A binder for this site on a DUF2249 domain-containing protein must cover aromatic and aliphatic side chains on neighbouring helices while also satisfying the histidines and arginines among them. Burying the former is favourable, but burying the latter without a polar partner is costly.

The target sequence is: MTDIAETRPHIDVRLIPPPERHPRIFGMLHALPPGAAMLITSDHDPRPLQYHLQSNFSGLFGWEYLEQGPEVWRVAIERLNAAAAVGADTGSNCGCGCGGAH

The starting antibody Fv is: VH: QVQLQQSGPELVKPGASVKMSCKASGYTFTDFWLGWVKQRTGQGLEWIGEIAPEDGSTYYNEKFKDKATLTADKSSNTAYMQLSSLTSEDSAVYFCARLNFVPDLKGGYWGQGTTVTVSS VL: DIELTQSPASLSASVGETVTITCRASGNINNNLAWYQQKQGKSPQLLVYKASNLADGVPSRFSGSGSGTQYSLKINSLQPEDFGSYYCQHLSLLMRITFGGGTKLEIK

Here is the predicted structure of the unmutated complex.
Amino acid sequence: MTDIAETRPHIDVRLIPPPERHPRIFGMLHALPPGAAMLITSDHDPRPLQYHLQSNFSGLFGWEYLEQGPEVWRVAIERLNAAAAVGADTGSNCGCGCGGAH
Amino acid sequence: QVQLQQSGPELVKPGASVKMSCKASGYTFTDFWLGWVKQRTGQGLEWIGEIAPEDGSTYYNEKFKDKATLTADKSSNTAYMQLSSLTSEDSAVYFCARLNFVPDLKGGYWGQGTTVTVSS
Amino acid sequence: DIELTQSPASLSASVGETVTITCRASGNINNNLAWYQQKQGKSPQLLVYKASNLADGVPSRFSGSGSGTQYSLKINSLQPEDFGSYYCQHLSLLMRITFGGGTKLEIK
């Protein structure tokens, strides 16, 4: 993979009913390996998601605006190569040889 | 200062629906998810779900996905929860709360609660 | 889903005593845990966030500790206003919120 933008998972929440958005976004975030990123396209600034990741899981995710409205917002979220101490919220089994971050 | 002001108590019949409100002030309503929590008399706290007011996105505890419906109105800074098909098990105090934390604004802000009494 | 097991369920203590309440998670929650105090008829009040940080205005006799799956709230030199119920809470990466079953702290 030589161009991250062409291979990164992408979700366009404008095409997704609101009750399905969070489950899909968090499913994709959970699946990101360290060093990988995903893209989100939205019709608004996704500030609640930004605050959740940057305040409660700082050091695990990077946040980069690629487009900042007013009609279209695009954000890249990178899974950082963070220490295993940040741990996944779903019962990460850090002691079983998985490398810490699941 | 952050305040979450909830609507008053509700006395309802089994099988009916009820809709309660949570009006937010002292912060930017669309910047934070707002959670809902159930507490029956003498019992613990039970998470119902959360809503992002900016776009109406929701996330429910599976136990409540067929019971509760969360909505929000950005123009009035008000979140709503509707409970359907009420039974005596739904008699409780219901809180709205900001339960996630940020560096400049600590989390843990709760409304005063709305008491729902389901009587036959 | 993460489950939180809080112990003890109830506790009797005298003013001036030191008590410890524990919260065990079913998996590693990496310090994403808060402690709340709830007095009868009132809303919960935040005491500790991120396992060990005291919320503003909380007396220093309260402290949180722990890591991984085991967390504790310690109250040194109990005061009359400390009696009530205590809850731990986890916020997951997946936006799920879990509460412990609670600990009722009563005056002996």

Antibody residues carry H: for the heavy chain or L: for the light, and are numbered sequentially along each chain; unprefixed residues belong to the target. All structures and binding outcomes here are computed predictions, not experimental measurements. Each design modifies the best design so far and is compared with it.

The first design, H:W33F + L:G27S, ranks higher than the start and is carried forward. In CDR-H1, tryptophan lies against H22, F26, P48 and L49; phenylalanine trades F26 for H52, so the smaller ring may fit better. Elsewhere L:L94 gains H30, while L:S92 loses a backbone hydrogen bond to H52. Position L:27, in CDR-L1, makes no lasting contact, though its contribution is not isolated.

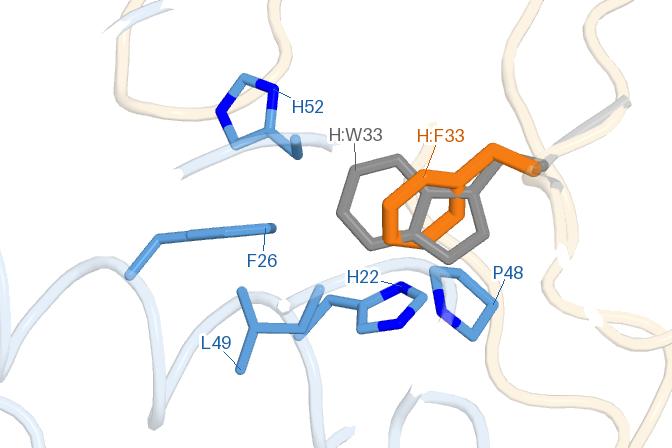
H:W33F beside H22, F26, P48, L49 and H52, with the old side chain gray, the new one orange and target residues blue. Throughout, dashed lines are the polar contacts of just the one model drawn; the text counts only contacts that most of the models share.

With H:F33I + H:Y59L + L:S92R, predicted affinity is far lower, and the complex cannot be modelled reliably. Both heavy-chain substitutions remove rings that touch H22, and the CDR-L3 arginine adds bulk and charge near H52 and F57. Any could be responsible.

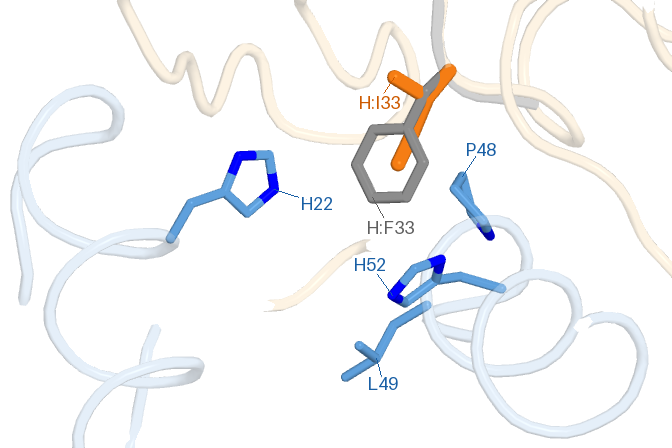
H:F33I overlaid on the earlier pose, with H22, P48, L49 and H52.

H:F33E + H:S57D also ranks far lower, with no dependable binding geometry. Glutamate would put a charge against nonpolar P48 and L49, a plausible penalty, although the CDR-H2 aspartate beside H22 may contribute.

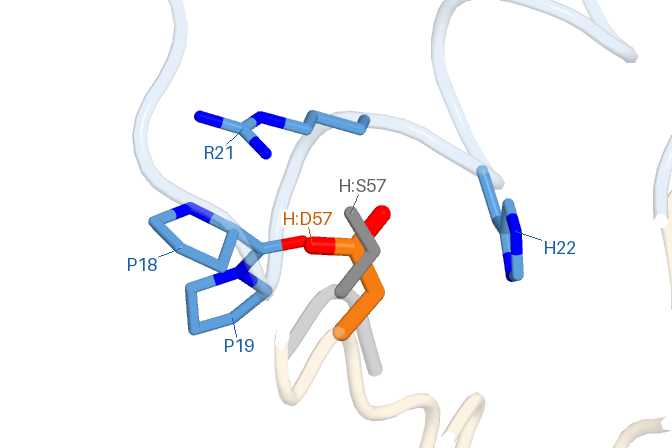
H:S57D with P18, P19, R21 and H22.

H:F32L + L:L94F leaves predicted affinity about the same and is not retained. Leucine keeps the CDR-H1 contact with Y51, and phenylalanine keeps the CDR-L3 contacts with F26 and H30, though H:Y59 loses H22. Both positions seem to tolerate exchange between these hydrophobic residues.

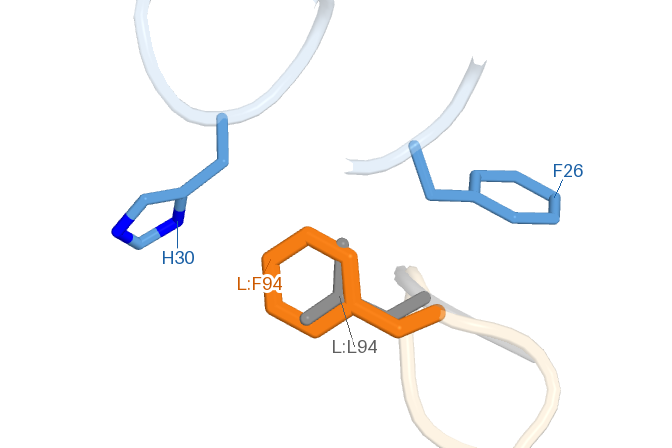
L:L94F with F26 and H30.

The design H:D31S + H:D55E ranks far lower. In CDR-H1, serine gives up the salt bridge to R47 and only grazes P48 and Y51. In CDR-H2, the longer glutamate hydrogen-bonds to H44 but no longer forms the salt bridge to R21, and H:F33 loses L49. The missing ion pairs are the likeliest cause.

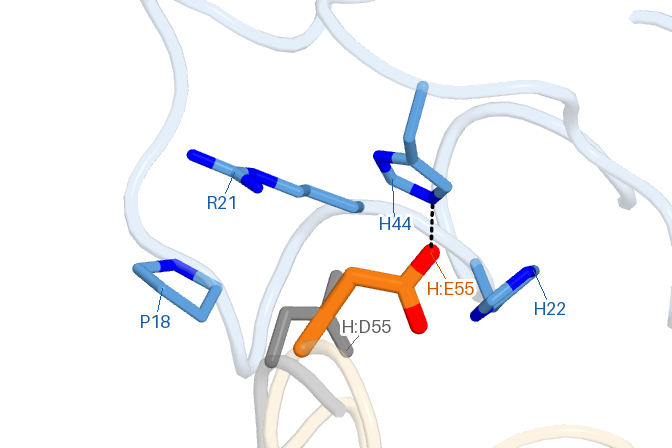
H:D55E near R21 and H44, with the old binder overlaid on the new pose.

Predicted affinity is far lower for H:D55S + H:S57K, whose placement on the target is uncertain. The pair removes the acidic partner of R21 and introduces a positive charge near H22, which probably makes CDR-H2 a poor electrostatic match.

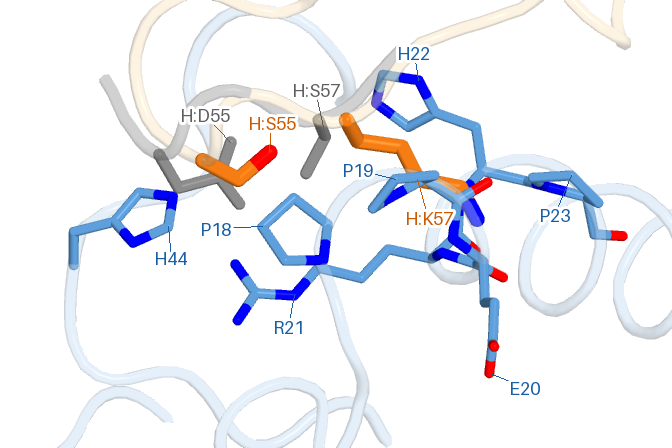
H:D55S + H:S57K overlaid on the earlier pose, near R21, H22 and H44.

H:E54D + L:L94G ranks higher and becomes the best design so far. Where the CDR-H2 glutamate merely rests against H44, the shorter aspartate hydrogen-bonds to it and also meets P48. Glycine relinquishes most of leucine's contact with F26 and H30, perhaps letting CDR-L3 settle more comfortably. This comparison cannot separate the two effects.

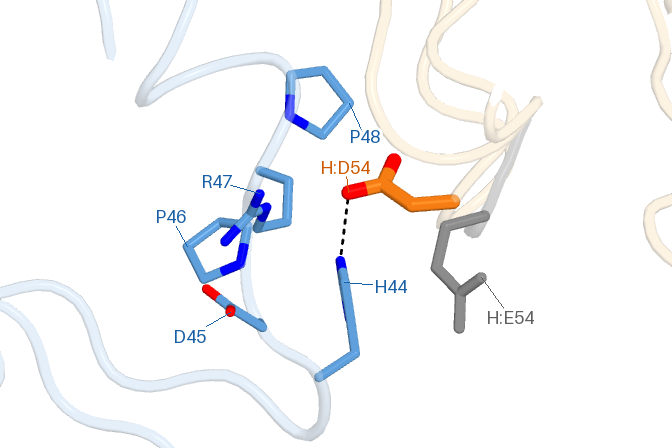
H:E54D with H44, D45, P46, R47 and P48.

For H:N100P + H:F101I, both in CDR-H3, the ranking is essentially unchanged, and neither is kept. Proline, like asparagine, only skims the target. Isoleucine replaces a backbone hydrogen bond to N56 with packing against S55 and N56, apparently an even exchange.

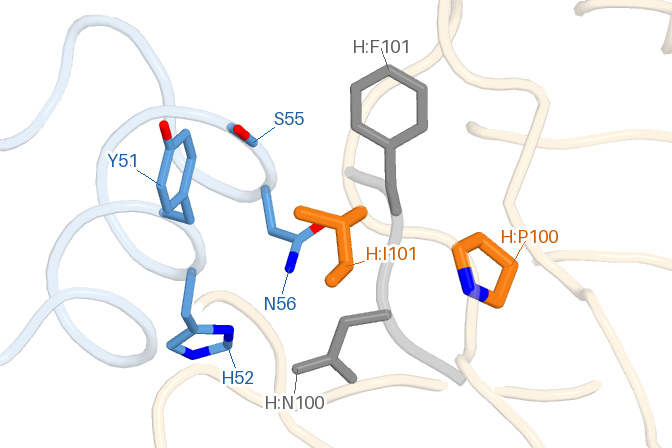
H:N100P + H:F101I with Y51, H52, S55 and N56.

H:D31E + H:F101S + L:L93F ranks lower. Glutamate preserves the R47 salt bridge, while serine loses the backbone bond to N56. In CDR-L3, phenylalanine adds L29 and L53 to leucine's contacts with F26, H30, F57 and F61. The wider hydrophobic contact brings no net gain, and the source of the loss is unclear.

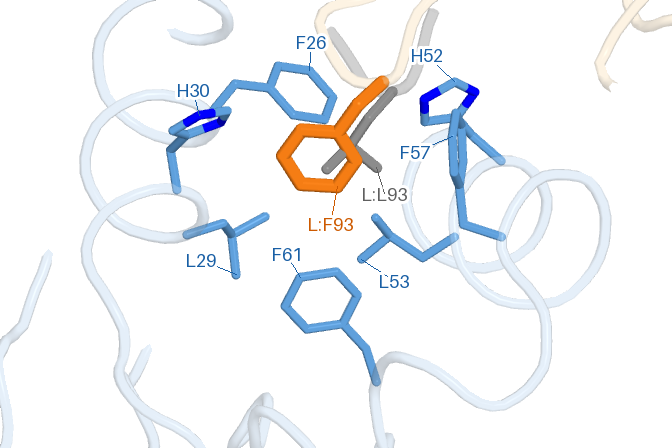
L:L93F among F26, L29, L53, F57 and F61, with the old binder overlaid on the new pose.

Predicted affinity is about level for H:F101Y + L:L93I, which is set aside. Tyrosine loses the bond to N56. Isoleucine leaves F26 and H30 but retains F57, F61 and the backbone hydrogen bond to H52, suggesting that these are the more important contacts of L:93.

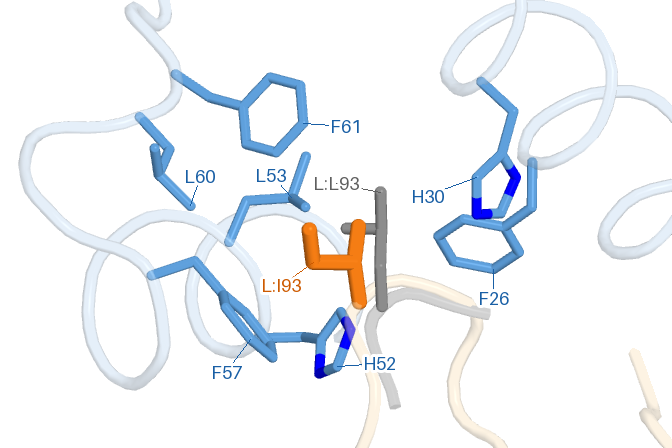
L:L93I with F26, H30, H52, F57 and F61.

With H:D55G + L:G94Y, the design ranks lower. Glycine exchanges the R21 salt bridge for a backbone hydrogen bond and loses H44. Tyrosine lies against F26 and hydrogen-bonds to H30, while H:N100 gains a bond to H52 and L:N30 reaches D89. These additions seem not to repay the lost ion pair, and the bulk at L:94 may itself be a cost.

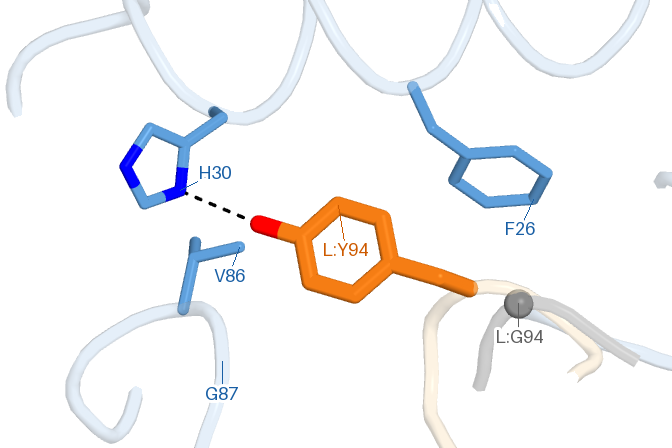
L:G94Y with F26 and H30.

H:D31G + H:F32Y + L:L93F gives far lower predicted affinity. Tyrosine maintains contact with Y51, and phenylalanine again reaches L29 and L53, but glycine abolishes the R47 salt bridge. The smaller loss in the design pairing L:L93F with H:D31E points to the acid at H:31, although other substitutions differ too.

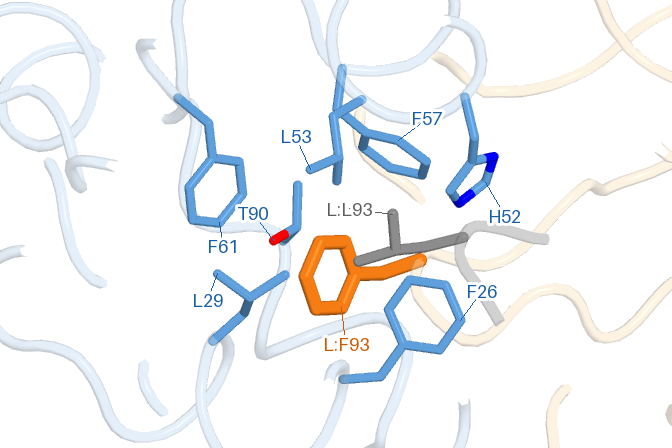
L:L93F with F26, L29, H52, L53, F57 and F61.

H:D54N + H:S57H + H:F101D ranks far lower and yields no trustworthy pose. It neutralises the aspartate bonded to H44, enlarges a residue close to P18, R21 and H22, and places a charge near N56. Their individual effects cannot be resolved.

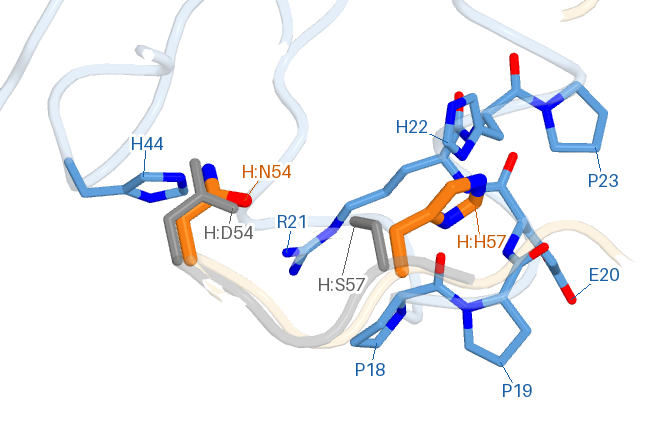
H:D54N + H:S57H overlaid on the earlier pose, near P18, R21, H22 and H44.

The CDR-L3 pair L:L93P + L:G94K lowers predicted affinity. Proline keeps F57 and the backbone bond to H52 but loses F26, H30 and F61. Lysine contacts F26 and H30 instead, which presumably cannot replace leucine's reach to F61.

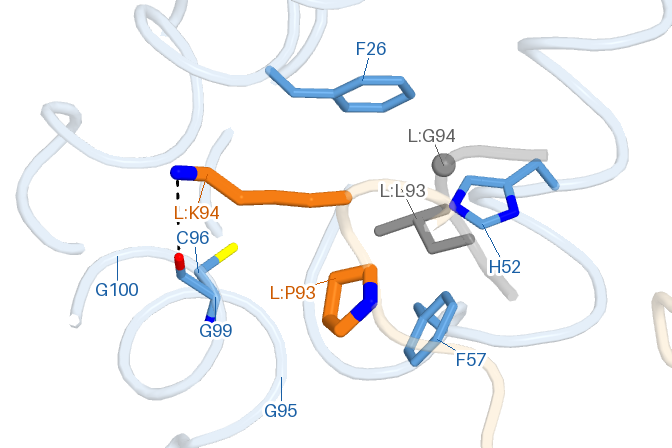
L:L93P + L:G94K with F26, H52 and F57.

H:F101I + L:G94L ranks lower as well. Isoleucine here retains the backbone bond to N56, leucine restores contact with F26 and H30, and H:S57 gains R21. No lost contact explains the result. Since H:F101I was tolerated alongside H:N100P, the likelier cause is the return of a side chain at L:94.

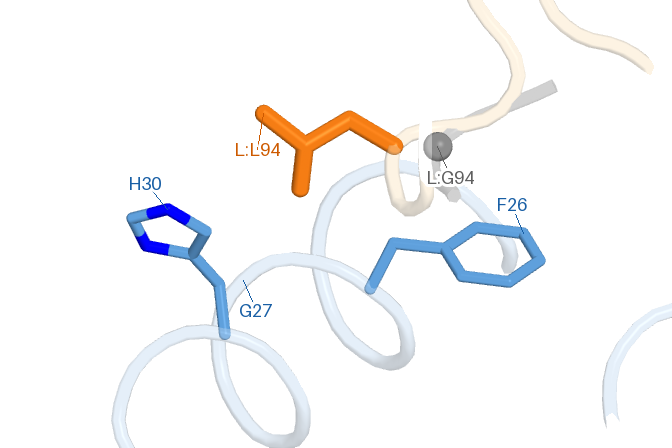
L:G94L with F26, G27 and H30.

Predicted affinity is higher for H:L99F + H:N100V + L:M95G, which becomes the best design so far. In CDR-H3, valine sits against Y51 and H52, giving nonpolar contact where asparagine offered little, while phenylalanine comes just within reach of N56. In CDR-L3, glycine surrenders methionine's packing with F26 and H52, and the neighbouring L:G94 gains a backbone hydrogen bond to H22. Better packing and a closer backbone approach may both contribute.

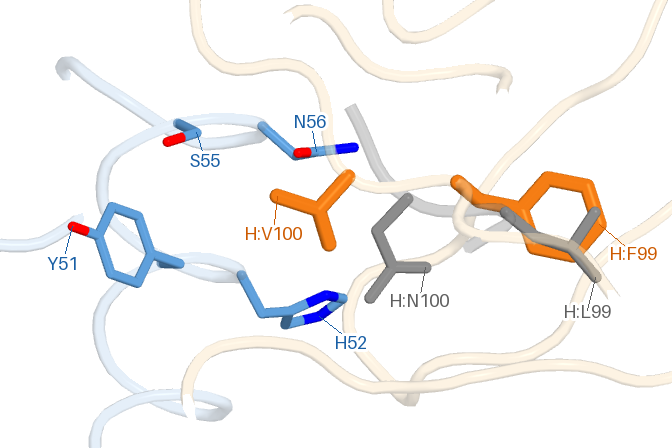
H:L99F + H:N100V with Y51, H52, S55 and N56.

H:S57E + H:Y59T, both in CDR-H2, ranks lower. Glutamate improves on serine's slight contacts, meeting R21 and hydrogen-bonding to H22. However, threonine scarcely reaches H22, which tyrosine covered, and the bond from L:G94 to H22 disappears. The losses appear to outweigh the new bond.

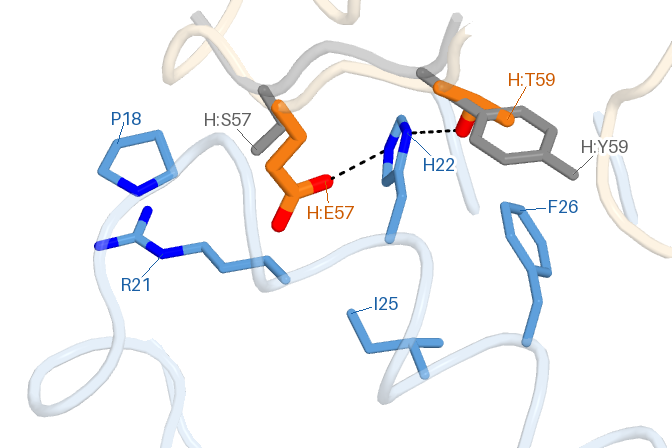
H:S57E + H:Y59T with P18, R21 and H22.

H:D54E + L:L91V ranks about equally and is not adopted. Glutamate loses the H44 hydrogen bond and P48, H:A52 also leaves P48, and the CDR-L3 valine loosens contact with H52 and N56. H:F101 gains a backbone bond to S55, which may compensate. The result suggests that aspartate at H:54 is not essential.

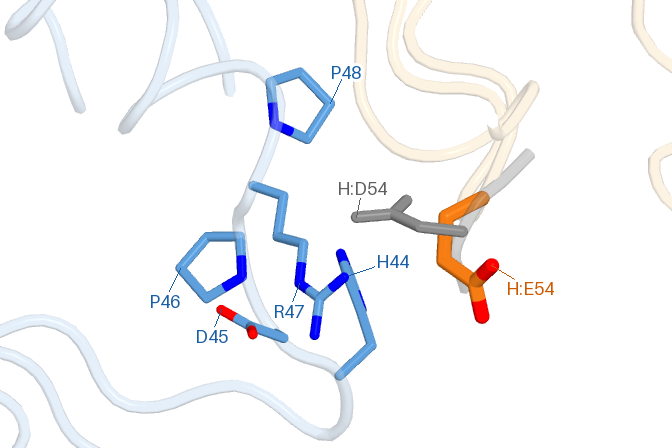
H:D54E with H44, D45, P46, R47 and P48.

The best design overall carries H:W33F + H:E54D + H:L99F + H:N100V + L:G27S + L:L94G + L:M95G. It ranks far higher than the start, and its interface is predicted with confidence.

Its sequence is: VH: QVQLQQSGPELVKPGASVKMSCKASGYTFTDFFLGWVKQRTGQGLEWIGEIAPDDGSTYYNEKFKDKATLTADKSSNTAYMQLSSLTSEDSAVYFCARFVFVPDLKGGYWGQGTTVTVSS VL: DIELTQSPASLSASVGETVTITCRASSNINNNLAWYQQKQGKSPQLLVYKASNLADGVPSRFSGSGSGTQYSLKINSLQPEDFGSYYCQHLSLGGRITFGGGTKLEIK

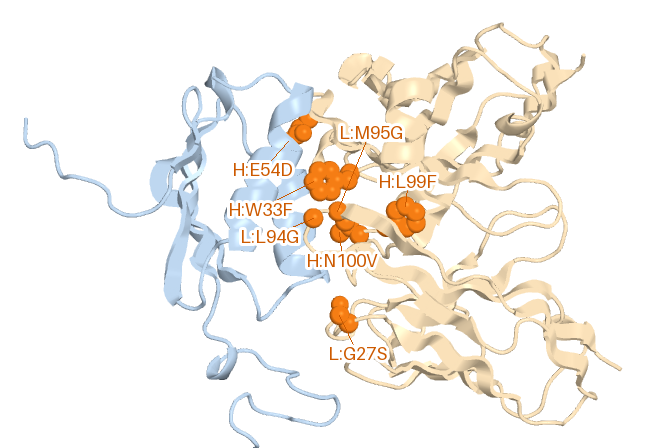
The final complex, with the target pale blue, the binder pale orange and side chains that differ from the start shown as orange spheres.

The predictions favour a binder that pairs both target arginines with acids: aspartate at H:31 for R47 and at H:55 for R21, with either aspartate or glutamate at H:54 beside H44. At the centre they favour phenylalanine at H:33 against P48 and H52, and nonpolar residues at H:32, H:100 and H:102 around Y51. Leucine or isoleucine at L:93 covers F57 and F61 while its backbone bonds to H52. H22 is met by H:Y59, H:E50 and the backbone of L:94, with glycine at L:94 and L:95. H:101, beside N56, appears to accept several large, uncharged side chains.

The changes to avoid, all inferred from combined substitutions, are removing either salt bridge, losing the ring at H:33 or H:59, enlarging H:S57, and adding bulk at L:93 or L:94. In these models, extra contact with F26 and H30 does not by itself signal higher predicted affinity.